Scientist: The target is the PH domain of human connector enhancer of kinase suppressor of ras 1: RPDCDGWLLLRKAPGGFMGPRWRRRWFVLKGHTLYWYRQPQDEKAEGLINVSNYSLESGHDQKKKYVFQLTHDVYKPFIFAADTLTDLSMWVRHLITCIS

The starting binder is a nanobody: EVQLVESGGGVVQPGGSLRLSCAASGFIDRVDASYWYRQAAGIERELIASIFLDVLIYYVDSVKGRFTISRDNSENTMYLQMNSLRAEDTGLYYCARKVSRRGGGGDGGSREVEYWGQGTLVTVSS

Where do they meet?

Colleague: The site combines a target helix bearing Leu85, Thr86, Leu88, Ser89, Val92 and Ile96 with a strand from Leu56 to Ser58 and loop residues including His60, Lys65 and Tyr66. The binder's CDR2 does most of the packing, while CDR3 adds hydrogen bonds. Numbering is sequential along each chain, not by an antibody scheme. All structures and binding effects here are computed, not measured.

Scientist: What comes of F52N with Y58N?

Colleague: In the binder's CDR2, Phe52 lies against target Leu85, Leu88, Ser89 and Val92, and Tyr58 against target His60. The pair is predicted to impair binding. No reliable pose emerges. Two small polar side chains probably cannot match the rings' packing, though their effects cannot be separated.

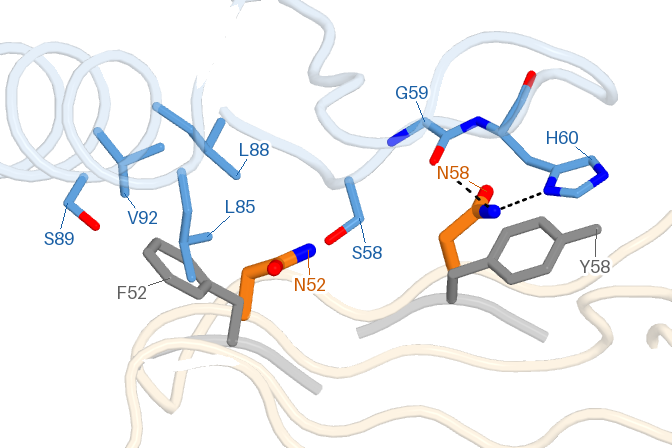
F52N and Y58N near target His60, Leu85, Leu88 and Val92, with old side chains gray, new ones orange and target residues blue. In every panel, a dashed line is a polar contact in that particular model; the description keeps to bonds found in a majority of the models.

Scientist: And Y58H with E112Q?

Colleague: Binder Tyr58 touches target His60. Glu112, in CDR3, rests on target Tyr66 and hydrogen-bonds to it and to the backbone of target Leu85. This variant is computed to be unfavorable. Its placement is uncertain, but neutralizing the glutamate may weaken those bonds.

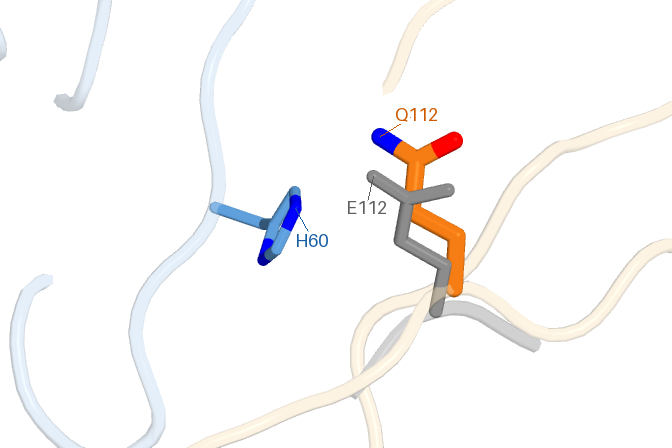
E112Q near target His60, with the old binder overlaid on the new pose.

Scientist: What about L53V alone?

Colleague: Leu53, in CDR2, contacts target Val92 and Arg93. The replacement is predicted to improve binding slightly and joins the running best. Valine keeps both contacts and adds target Ser89. Binder Ala33 gains target Leu85, while binder Phe52 loses target Leu85, Ser89 and Val92. The shorter side chain may let the loop settle differently on the helix.

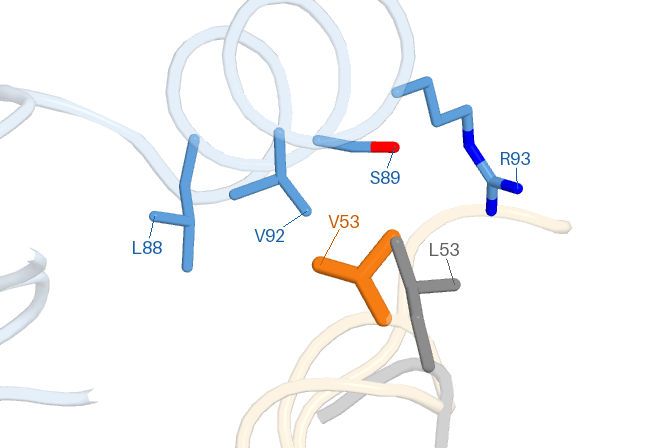
L53V beside target Leu88, Ser89, Val92 and Arg93.

Scientist: On that background, how do V31Y and E112L fare?

Colleague: Val31, in CDR1, touches target Leu85, and binder Glu112 bonds to target Tyr66 and Leu85. Together the replacements are predicted to destabilize the complex greatly. There is no dependable pose, but a leucine side chain cannot form those hydrogen bonds, and tyrosine may crowd the helix.

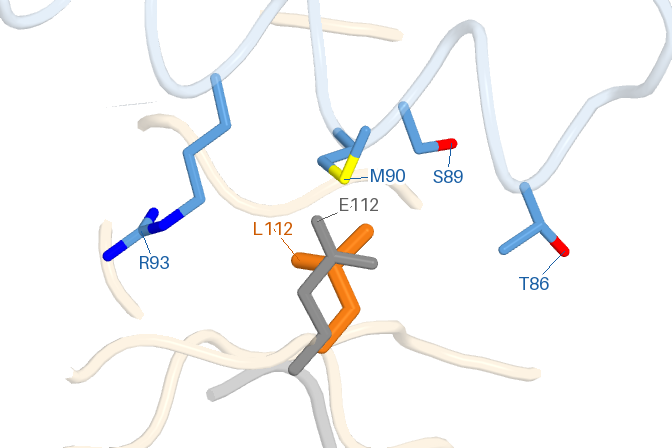
E112L near target Thr86, Ser89, Met90 and Arg93, with the old binder overlaid on the new pose.

Scientist: What about V31I with Y58R?

Colleague: Binder Val31 sits against target Leu85, and binder Tyr58 against target His60. The combination is computed to be strongly unfavorable. The binder cannot be placed reliably, so contacts offer no explanation.

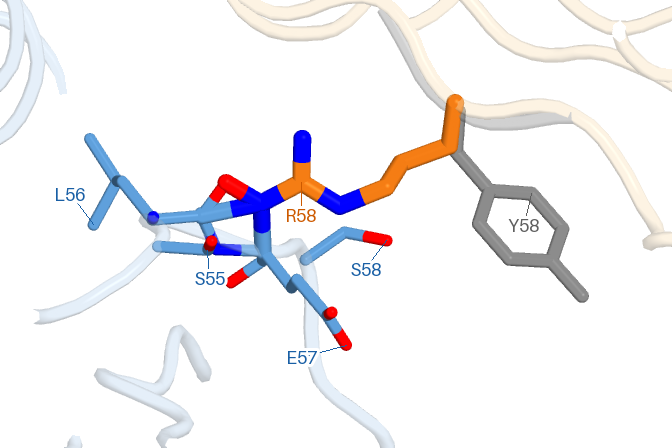
Y58R near target Ser55 through Ser58, with the old binder overlaid on the new pose.

Scientist: And S100V by itself?

Colleague: Ser100, in CDR3, hydrogen-bonds to target Thr86. Valine there is predicted to impair binding. Its contacts are unresolved, but losing the hydroxyl plausibly costs that bond with too little in return on this background.

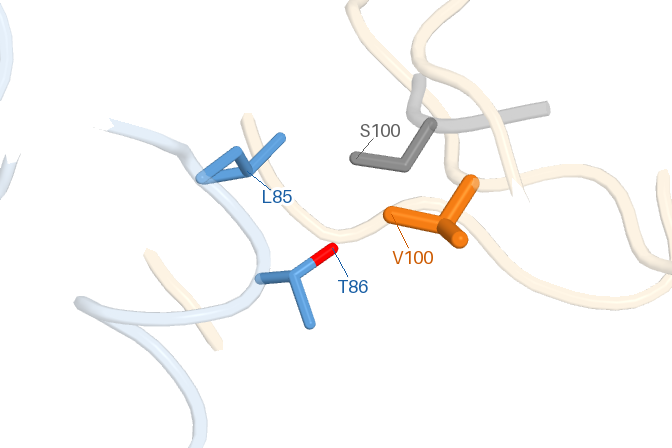
S100V beside target Leu85 and Thr86.

Scientist: What happens with F52L and S100V together?

Colleague: In the running best, binder Phe52 touches target Tyr66 and Leu88, and binder Ser100 bonds to target Thr86. This pair is predicted to improve binding greatly, and both replacements carry forward. Leu52 keeps the ring's two partners, while Val100 lies against target Leu85. Since S100V alone is computed to be unfavorable, F52L makes the difference here, perhaps because a smaller side chain lets valine seat on the helix. Its effect without S100V is unknown.

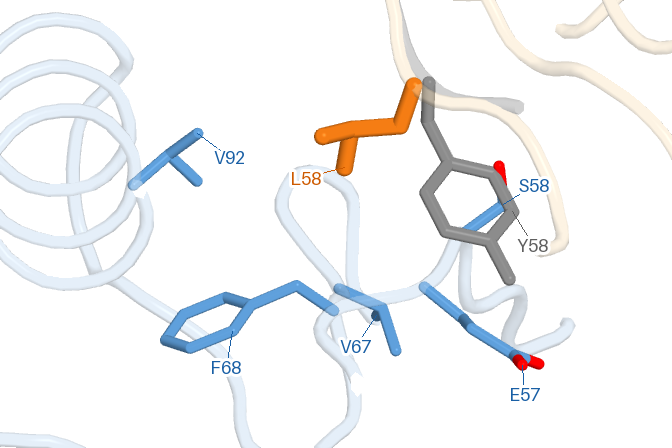
Y58L near target Glu57, Ser58, Val67, Phe68 and Val92, with the old binder overlaid on the new pose.

Scientist: Before that pair in the sequence of variants comes V31L with Y58L, on the design carrying only L53V. How does it fare?

Colleague: Binder Val31 and Tyr58 contact target Leu85 and His60, respectively. The two leucines are predicted to destabilize that complex greatly. No trustworthy pose results, so a poor shape match is only a guess. The running best going forward carries L53V, F52L and S100V.

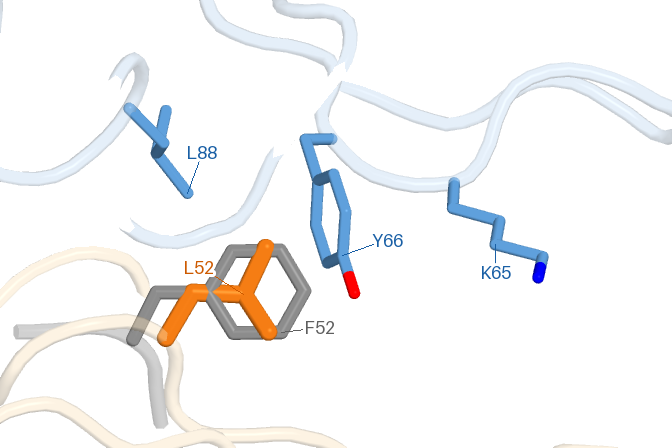
F52L beside target Lys65, Tyr66 and Leu88.

Scientist: From there, what do D32T and K98M do?

Colleague: Asp32, in CDR1, grazes target Leu85, and Lys98, in CDR3, sits near the like-charged target Lys65. The variant is computed to be unfavorable. Thr32 still only brushes target Leu85, and Met98 skims target Lys65, Tyr66 and Leu85. Elsewhere, binder Leu47, Val55 and Leu56 gain target His60, Val92 and Phe68, respectively. With a repulsion removed and packing added, the contacts do not explain the result.

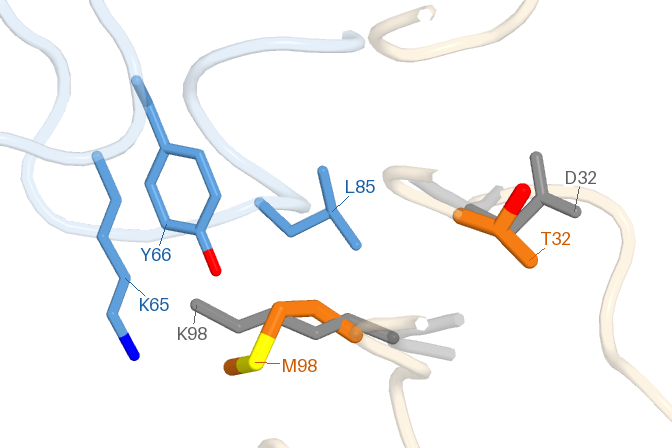
D32T and K98M near target Lys65, Tyr66 and Leu85.

Scientist: How do V31I and Y58R fare on this running best?

Colleague: Binder Val31 still touches target Leu85, and binder Tyr58 target His60. Here the pair is predicted to stabilize the complex slightly, and both are kept. Ile31 reaches target Ser89 as well as Leu85, Arg58 lies against target His60, and binder Val55 gains target Val92. The extra packing may help, though neither replacement can be credited alone. The reversal suggests that the pair depends on what occupies binder positions 52 and 100.

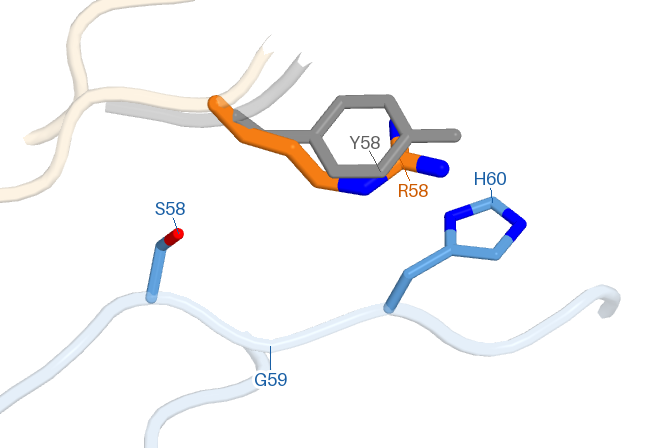
Y58R beside target Ser58, Gly59 and His60.

Scientist: What about K98V?

Colleague: Binder Lys98 remains close to target Lys65. Predicted binding is essentially unchanged, so lysine stays. Val98 and binder Asp32 contact target Leu85, and binder Arg30 hydrogen-bonds to target Ser89. However, binder Ile31 leaves both of those target residues, and binder Leu56 loses target Glu57. Gains and losses may cancel.

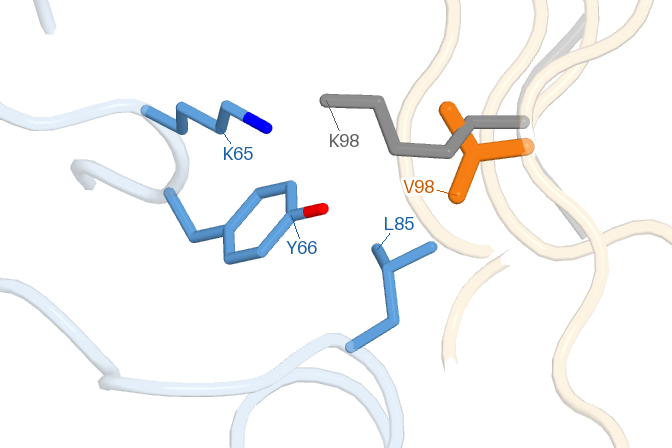
K98V near target Lys65, Tyr66 and Leu85.

Scientist: And G103R?

Colleague: Gly103, in CDR3, has no lasting contact with the target. The replacement is computed to be about neutral and is not kept. Arginine finds no steady partner either, which probably explains why, although binder Val55 loses target Val92 and binder Leu56 loses target Glu57.

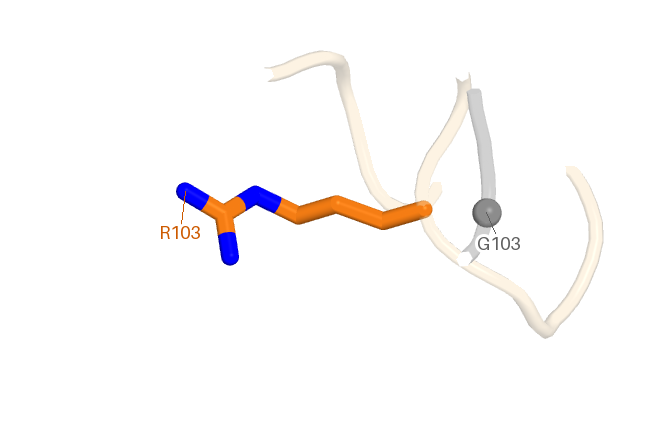
G103R, with no target residue close enough to draw.

Scientist: What does K98A do?

Colleague: It removes the same binder lysine from beside target Lys65. This is predicted to impair binding greatly. Ala98 only grazes target Leu85. Binder Arg30 gains target Arg93, and binder Asp32 takes over target Leu85 and Ser89 from binder Ile31, while binder Val55 loses target Val92. Since valine is tolerated, the charge seems dispensable, but alanine may leave too much space unfilled. Size may not suffice, given the methionine variant, though that also carries D32T.

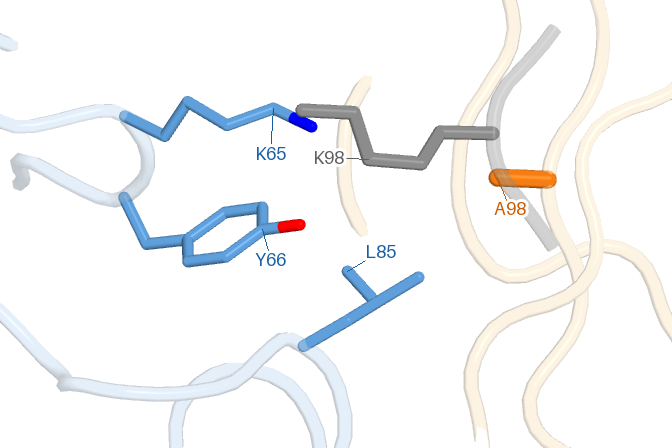
K98A near target Lys65, Tyr66 and Leu85.

Scientist: And R102P with V113S?

Colleague: Neither Arg102 nor Val113, both in CDR3, steadily touches the target. The pair is computed to be strongly unfavorable. The new residues make no steady contact either, yet binder Arg30, Ile31, Asp32 and Val55 change partners as they do with K98A. The effect is probably indirect: proline restricts the backbone, and serine may remove hydrophobic support for the loop.

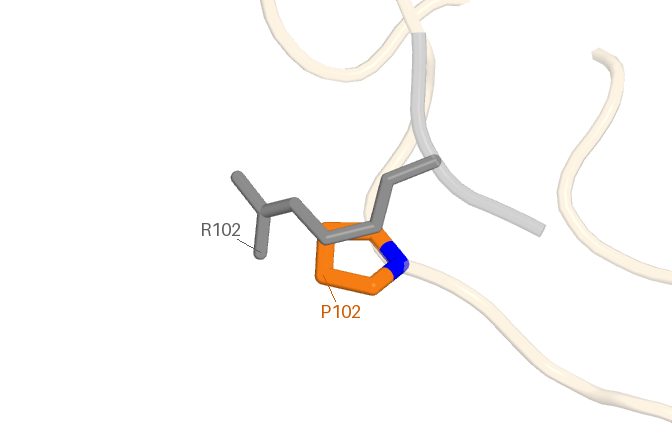
R102P, with the old binder overlaid on the new pose and no target residue close enough to draw.

Scientist: Which design is best overall?

Colleague: The one carrying V31I, F52L, L53V, Y58R and S100V. It has a confidently modelled interface and is predicted to improve binding greatly over the start: EVQLVESGGGVVQPGGSLRLSCAASGFIDRIDASYWYRQAAGIERELIASILVDVLIRYVDSVKGRFTISRDNSENTMYLQMNSLRAEDTGLYYCARKVVRRGGGGDGGSREVEYWGQGTLVTVSS

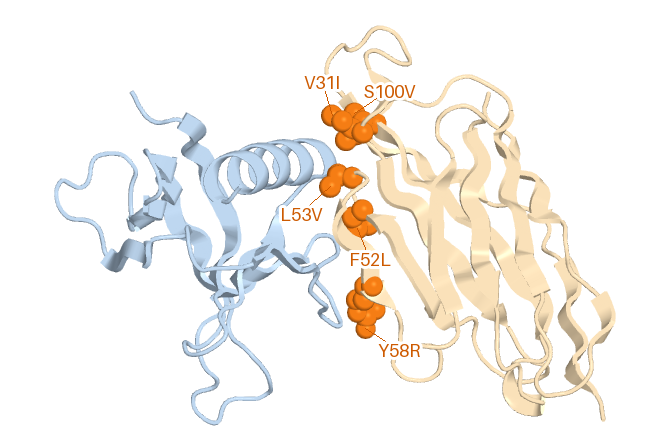
The whole final complex, with the target pale blue, the binder pale orange and side chains that differ from the start as orange spheres.

Scientist: So what does this target want from a binder?

Colleague: The predictions favor medium-sized aliphatic side chains against the target helix from Leu85 to Ile96. The binder supplies Ile31, Leu52, Val53, Val55, Leu56 and Val100, helped by Ala33. Around that patch, binder Ile57 makes a backbone hydrogen bond to target Ser58, binder Arg58 lays a long side chain against target His60, and binder Glu112 bonds to target Tyr66 and the Leu85 backbone.

They disfavor alanine at binder position 98. They also disfavor variants that put asparagine at 52 and 58, replace Glu112, or combine Pro102 with Ser113, although that evidence comes from paired replacements. Above all, they favor judging replacements in context: Val100 is part of a favorable variant only alongside Leu52, and Ile31 with Arg58 only once both are present.